# Mutations in a minibinder against bacterial ribosome-binding factor A

Target sequence: MSVERARRVASLVKQNVASILLEDSTRPEMRWITITDCVVTRDLKRADLYFTTIEQNLPLEKARQALEEEKGNIKRQLASRIVIKYMPDLRFIWDETVLIEKKIREIQDERSRSTERDT

Starting binder sequence: MSKKEALDVLVERMLEMGVPDYVEEIKKIFSRFFRMINFGYSFEEALEETEKDLEEFKEEAENQ

Modelled complex:
């Protein structure tokens, strides 16, 4: 199994899942979800889809629940859009960048108030 | 270990190494750490790679 094949599958999965979420007429709230990245295992059996949501419109727990409830439908639509031998299992993972940014900005604020150790 | 606890470890390491806290660059580096964990790397493996990323960034920041 080549890493390039896993990367190609990841790119196809990311692009097509993003389109599926945007075009979903039965659950229009899916348009508030952004797929930020996809990583596929070398054996091509699992695709980790990273997502964010606009919290004001669709809170994280509702976004997670909606993705899990629609996973079967998303896999079926994905299978009709891309040609691959076996459809990987999909995992939806909340993108941690919001948490990371909040923490780094807290540190910056602490340093600004302290004025010591600006090196 | 929770994501919050892991983030505290990463921040502590960044500060110990003297790495600048440039939000966008640190965000990328720490995001890669969590992607490695989610993919199945051990905490120590992911931390080791993240320390390499932090060191490289520190050197780049010093050289502009």
């Amino acid at each position: 199994m080549s890493v390039e094949r896993a990367r190609r599958v990841a790119s196809l999965v990311k692009q097509n899942v993003a389109s599926i979420l945007l075009e979903d007429s039965t659950r229009p709230e899916m348009r508030w979800i952004t797929i930020t990245d996809c990583v596929v295992t070398r054996d091509l059996k699992r695709a980790d889809l990273y997502f964010t949501t606009i919290e004001q419109n669709l809170p994280l727990e509702k976004a997670r629940q909606a993705l899990e409830e629609e996973k079967g439908n998303i896999k079926r639509q994905l299978a009709s859009r891309i040609v691959i031998k076996y459809m990987p299992d999909l995992r939806f993972i909340w993108d941690e960048t919001v948490l990371i940014e909040k923490k780094i900005r807290e540190i910056q604020d602490e340093r600004s108030r302290s004025t010591e150790r600006d090196t | 270990m929770s994501k919050k606890e892991a983030l505290d470890v990463l921040v502590e390491r960044m500060l110990e190494m003297g790495v600048p806290d440039y939000v966008e660059e640190i965000k990328k580096i720490f995001s890669r750490f969590f992607r490695m964990i989610n993919f199945g790397y051990s905490f120590e493996e992911a931390l080791e790679e993240t320390e390499k990323d932090l060191e490289e960034f520190k050197e780049e920041a010093e050289n502009q």

All structures and binding effects described here are predicted by computation, and none has been measured in a laboratory.

## Lys3→Leu, Lys27→Ile and Phe34→Trp

Lys3, in the binder's first helix, forms a salt bridge with target Glu96. In the second helix, Lys27 pairs with target Glu101, and Phe34 rests against target Glu96 and Ile100. The mutant ranks far lower than the starting design and has no reliable bound structure. Removing both positive charges may be responsible, as may the bulkier tryptophan.

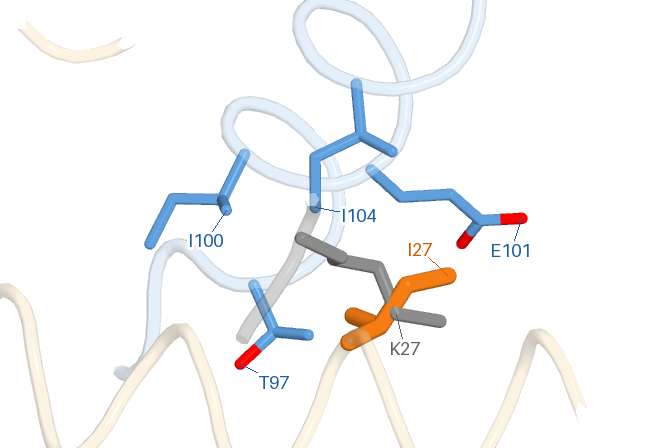
Lys27→Ile near target Thr97, Ile100 and Glu101, with the old side chain gray, the new one orange and target residues blue. The close-ups each come from a single predicted structure, whose polar contacts are dashed; the discussion ignores those that don't recur across predictions.

## Arg35→Lys

Arg35, in the binder's second helix, forms a salt bridge with target Asp37 and lies against target Tyr50. The ranking hardly moves, and the starting design stays. Lysine makes the same contacts, suggesting that either positive side chain can serve here.

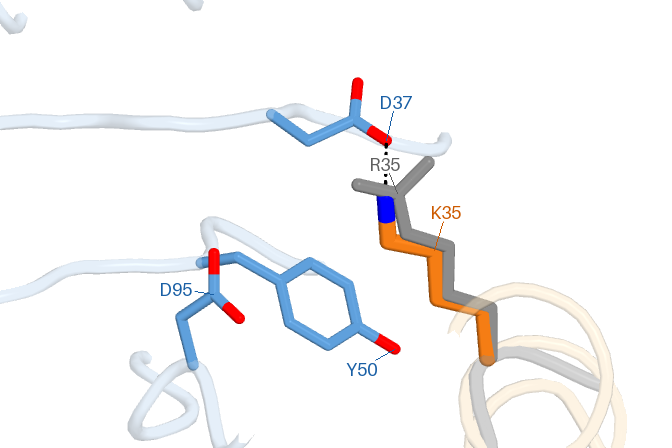
Arg35→Lys beside target Asp37 and Tyr50.

## Leu7→Phe and Phe34→Met

Binder Leu7, in the first helix, touches Leu99, Ile100 and Lys103 on a target helix, sharing Ile100 with binder Phe34. The pair is computed to be strongly unfavorable. No convincing complex emerges, perhaps because packing around target Ile100 depends on shape as well as hydrophobicity.

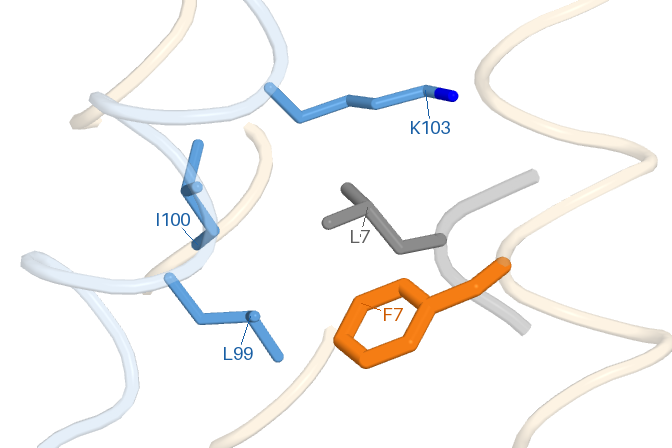
Leu7→Phe laid onto the earlier design's pose, near target Leu99, Ile100 and Lys103.

## Ile26→Met

Ile26, in the binder's second helix, contacts target Ile104. This mutant outperforms the starting design in silico and becomes the best design so far. Methionine keeps that contact, and its flexible, unbranched chain may fit more easily. Elsewhere, binder Ser31 gains a hydrogen bond to target Thr97, and binder Glu24 no longer sits close to the like charge of target Glu101.

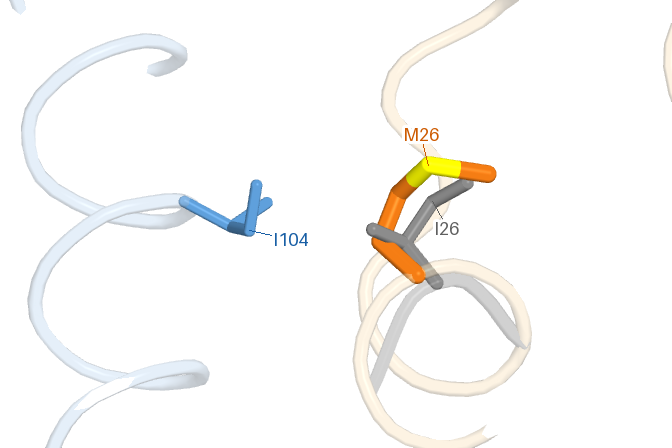
Ile26→Met beside target Ile104.

## Lys4→Ala, Val11→Phe and Met14→Arg

Along the binder's first helix, Lys4 touches target Leu99, Val11 meets target Lys103 and Ile107, and Met14 reaches target Ile104. The mutant ranks lower than the best design so far. Phe11 adds contacts with target Ile100 and Ile104, but Ala4 only grazes the target and Arg14 finds no lasting partner. Those losses may outweigh the ring's extra packing.

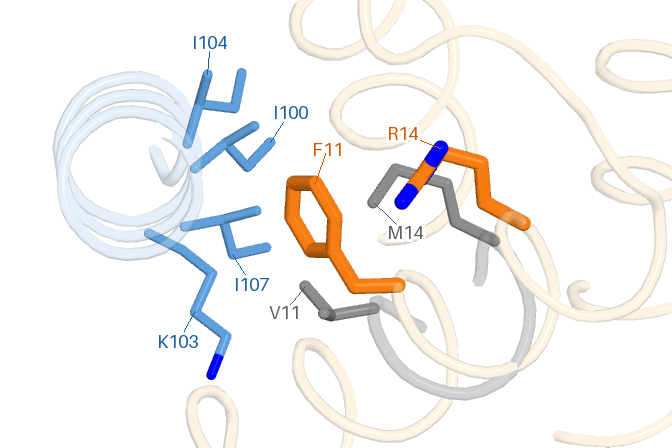
Val11→Phe and Met14→Arg near target Ile100, Lys103, Ile104 and Ile107.

## Tyr22→His, Phe30→Ile and Phe39→Asp

Tyr22, in the binder's loop, has no consistent target contact. In the second helix, Phe30 covers target Ile100 and Ile104, while Phe39 touches target Thr41. Together the mutations are computed to be highly unfavorable, and the binder cannot be placed with confidence. Losing aromatic packing is a plausible cause, though no single mutation can be blamed.

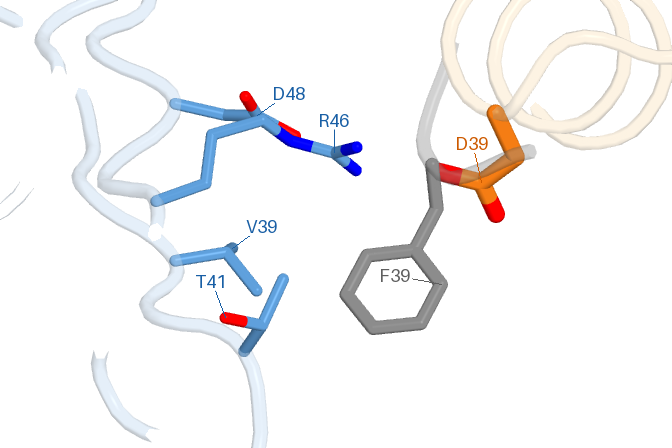
Phe39→Asp near target Val39, Thr41, Arg46 and Asp48.

## Phe34→Gln

Binder Phe34, which leans on target Glu96 and Ile100, changes alone. The mutant underperforms by a wide margin in silico. Its bound position is uncertain, suggesting that this design relies on hydrophobic contact that a polar amide cannot supply.

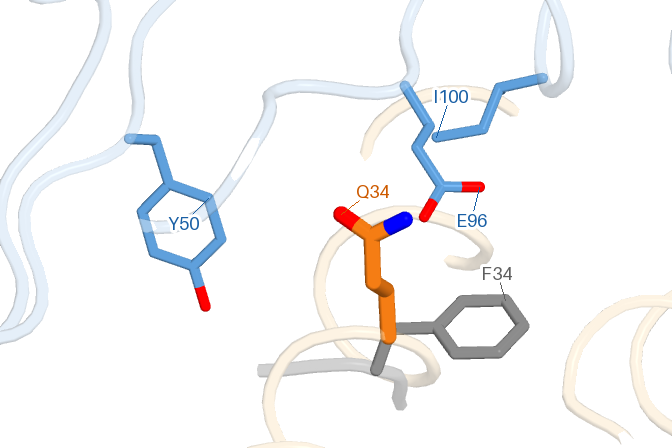
Phe34→Gln near target Tyr50, Glu96 and Ile100.

## Asn38→Asp

Asn38, in the binder's second helix, hydrogen bonds to target Tyr50, Glu96 and the backbone of Arg91. The mutation is computed to be unfavorable. Aspartate loses these bonds and only brushes target Tyr50 and Ile93. Its side chain cannot donate hydrogen bonds, and its charge may be repelled by target Glu96 in this setting.

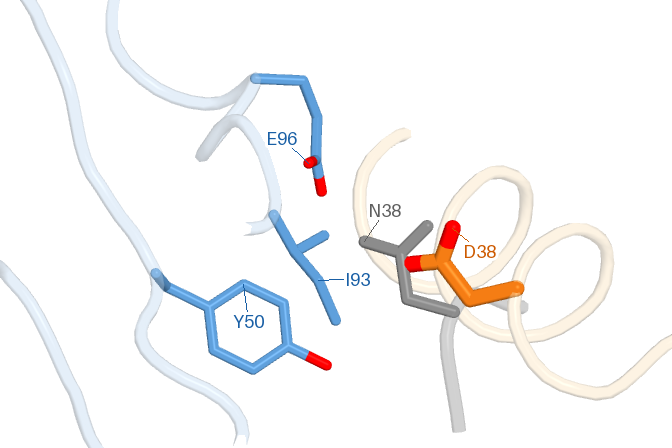
Asn38→Asp near target Tyr50, Ile93 and Glu96.

## Lys3→Arg and Arg35→Lys

Binder Lys3 and Arg35 form salt bridges with target Glu96 and Asp37, respectively. The mutant ranks higher, so both mutations are carried forward alongside Met26. Both bridges persist, and the contacts do not explain the gain. Arg35→Lys alone is neutral in the starting design, which hints at a role for Arg3 or for the combination.

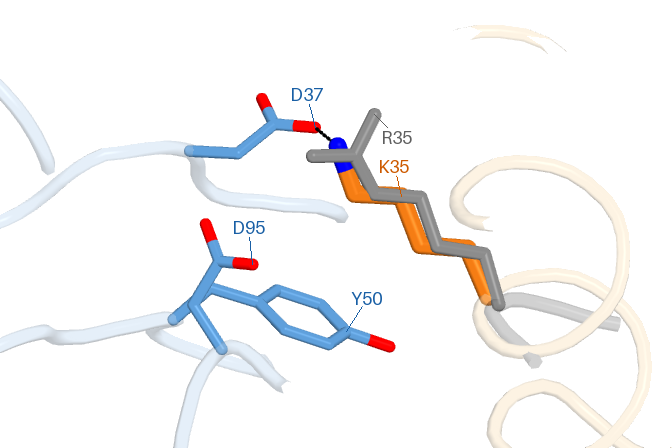
Arg35→Lys near target Asp37, Tyr50 and Asp95.

## Leu7→Ile and Phe34→Tyr

Binder Leu7 touches target Ile100 and Lys103, and binder Phe34 meets the same isoleucine. This mutant ranks far below the best design so far and yields no dependable complex. An altered branch point or an added hydroxyl may be enough to upset a close fit.

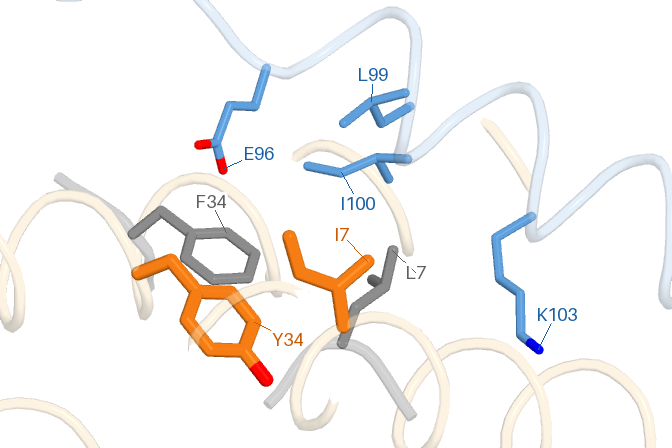
Leu7→Ile and Phe34→Tyr laid onto the earlier design's pose, near target Glu96, Ile100 and Lys103.

## Asp21→Pro and Lys35→Arg

Asp21, in the binder's loop, forms a salt bridge with target Arg111 and a backbone hydrogen bond with target Gln108. Binder Lys35 pairs with target Asp37. In silico, the mutant underperforms. Proline keeps the hydrogen bond and lies against target Ile107 and Arg111, but cannot pair charges. Arg35 retains its bridge, while binder Asn38 and Phe39 lose contacts with target Arg91 and Thr41. Either site could account for the drop.

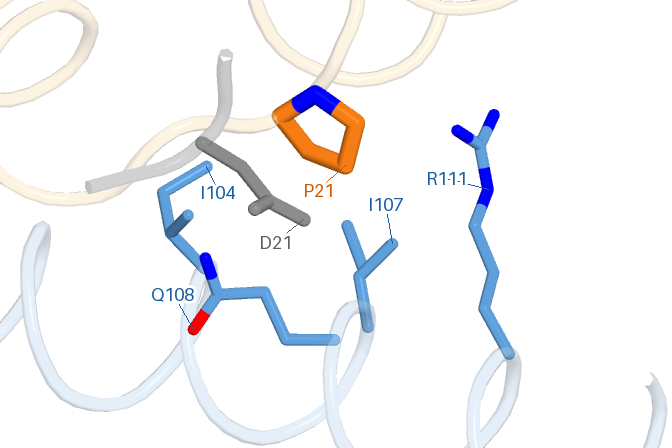
Asp21→Pro near target Ile107, Gln108 and Arg111.

## Arg32→Lys, Asn38→Asp and Phe39→Gln

In the binder's second helix, Arg32 has no stable target contact, Asn38 bonds to target Tyr50 and Arg91, and Phe39 rests on target Val39 and Thr41. The combination is computed to be favorable, and all three mutations are kept.

Lys32 stays clear of the target. Asp38 hydrogen bonds to target Tyr50 and makes backbone hydrogen bonds with target Arg46 and Arg91. Gln39 preserves the ring's contacts and adds a hydrogen bond to target Asp48. Since Asn38→Asp alone is unfavorable in an earlier design, aspartate's value probably depends on its neighbors, perhaps on Gln39 extending the polar network across the target's strands.

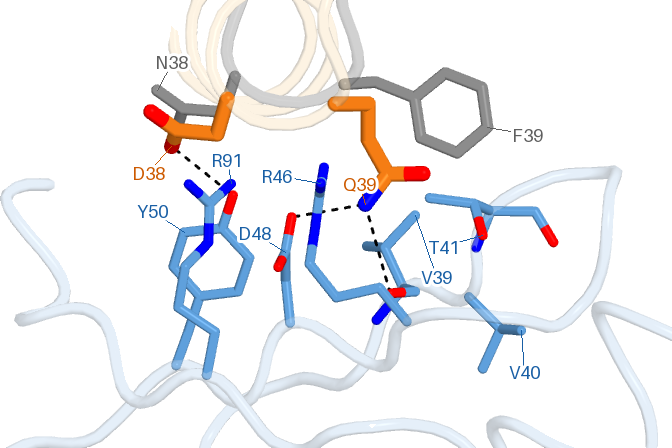
Asn38→Asp and Phe39→Gln near target Val39, Thr41, Arg46, Asp48, Tyr50 and Arg91.

## Phe34→Leu and Asp38→Ile

Binder Phe34 contacts target Ile100, while binder Asp38 bonds to target Arg46, Tyr50 and Arg91. The mutant ranks much lower than the best design so far, with no well-defined binding position. Isoleucine's side chain cannot hydrogen bond, and leucine offers less surface than the ring, so both may contribute.

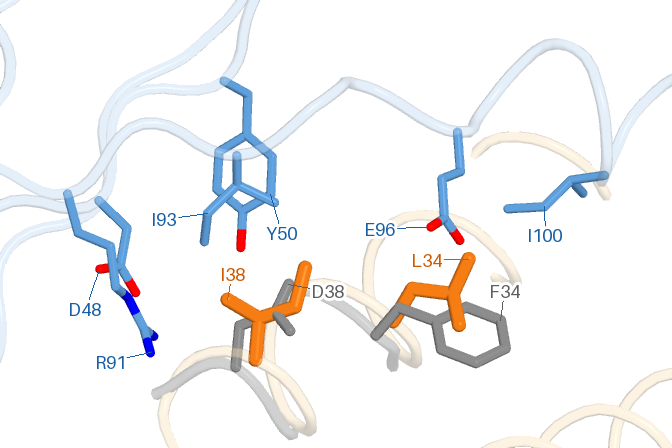
Asp38→Ile and Phe34→Leu laid onto the earlier design's pose, near target Tyr50, Arg91 and Ile100.

## Arg3→Phe, Phe30→Trp and Asp38→Glu

On the binder, Arg3 pairs with target Glu96, Phe30 covers target Ile100 and Ile104, and Asp38 bonds to the target's strands. These mutations are computed to be very unfavorable. With no trustworthy structure, the lost salt bridge and crowding by larger side chains remain only possible explanations.

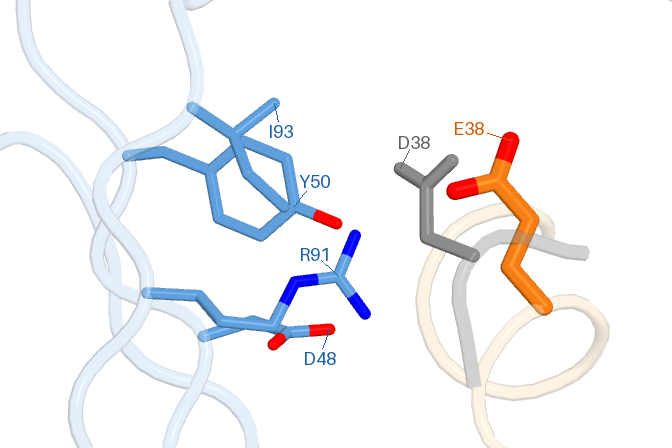
Asp38→Glu near target Asp48, Tyr50, Arg91 and Ile93.

## Lys35→Arg and Gln39→Phe

Both mutations restore starting residues, replacing binder Lys35, which pairs with target Asp37, and binder Gln39, which bonds to target Asp48. The mutant underperforms heavily in silico. Arg35 keeps the salt bridge, but Phe39 makes no sustained contact, and binder Asp38 loses its backbone bond with target Arg46. This fits the idea that Asp38 and Gln39 cooperate, although Arg35 may share the blame.

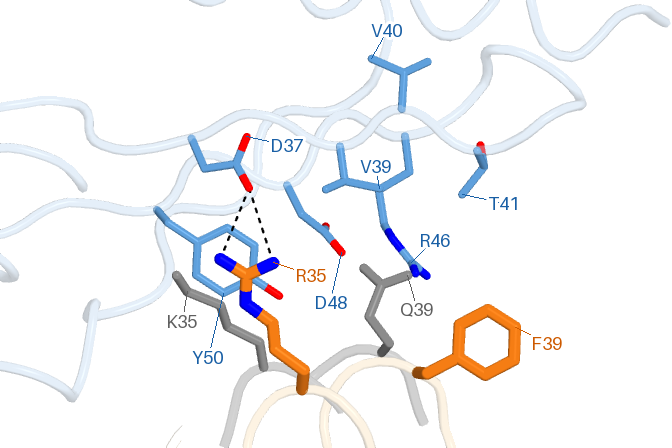
Lys35→Arg and Gln39→Phe near target Asp37, Val39, Arg46, Asp48 and Tyr50.

## Asp21→Pro and Phe34→Gln

Binder Asp21 engages target Gln108 and Arg111, and binder Phe34 sits on target Ile100. The mutant ranks about level with the best design so far and is not adopted. Proline again trades the salt bridge for packing, while Gln34 scarcely reaches target Glu96 and Ile100. The contrast with Phe34→Gln alone suggests that proline or the mutations kept since then make the ring less necessary.

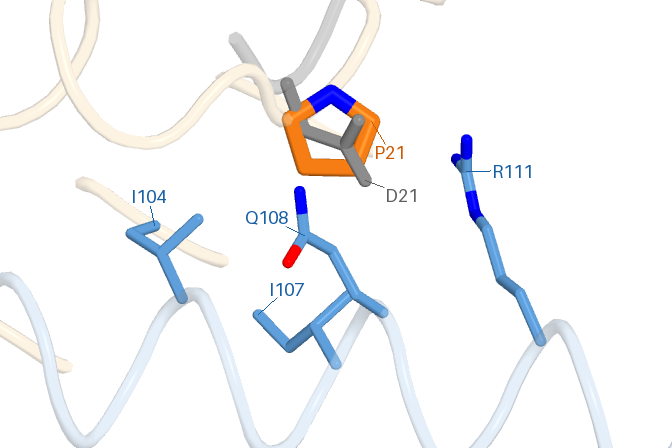
Asp21→Pro beside target Ile104, Ile107, Gln108 and Arg111.

## Val9→Ile and Lys35→Arg

Binder Val9, in the first helix, makes no regular target contact, whereas binder Lys35 meets target Asp37 and Tyr50. The mutant ranks far lower. Ile9 remains outside the interface, Arg35 keeps the salt bridge, and binder Gln39 loses contact with target Val39. These small shifts do not readily explain so large a drop.

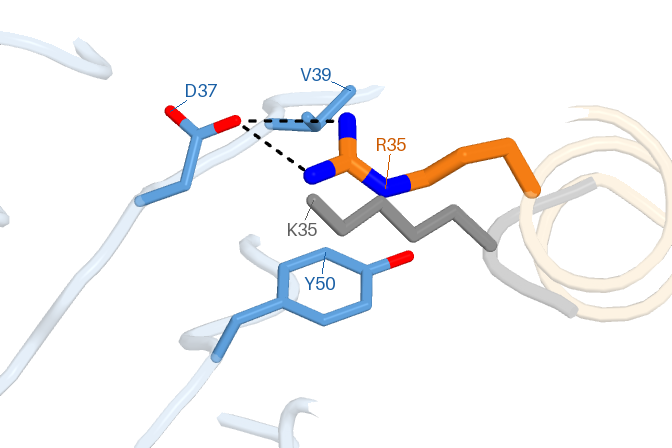
Lys35→Arg near target Asp37, Val39 and Tyr50.

## The final design and what the target wants

The best design overall carries Lys3→Arg, Ile26→Met, Arg32→Lys, Arg35→Lys, Asn38→Asp and Phe39→Gln. It ranks far higher than the starting design, and its interface is predicted with confidence.

Final binder sequence: MSRKEALDVLVERMLEMGVPDYVEEMKKIFSKFFKMIDQGYSFEEALEETEKDLEEFKEEAENQ

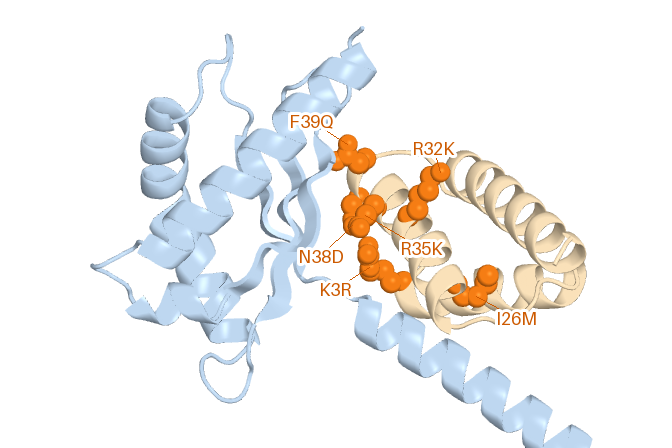
The final complex, with the target pale blue, the binder pale orange and side chains that differ from the start as orange spheres.

The predictions favor a hydrophobic face against target Ile100, Ile104 and Ile107, supplied by binder Leu7, Val11, Met14, Val23, Met26 and Phe30, together with Phe34. Complementary charges complete the fit: positive binder residues 3, 27 and 35 meet target Glu96, Glu101 and Asp37, while binder Asp8 and Asp21 meet target Lys103 and Arg111. Against the target's strands, the preference is for hydrogen-bonding side chains, with binder Asp38 and Gln39 used together.

The predictions generally disfavor combinations that remove salt bridges or reshape binder positions 7, 30 and 34, although one mutant tolerates losing Phe34. Lysine is the safer choice at binder position 35, since every mutant restoring arginine ranks lower, albeit always alongside another mutation. Positions 34 and 38 respond differently in different designs, so mutations there are best judged together with the rest of the interface.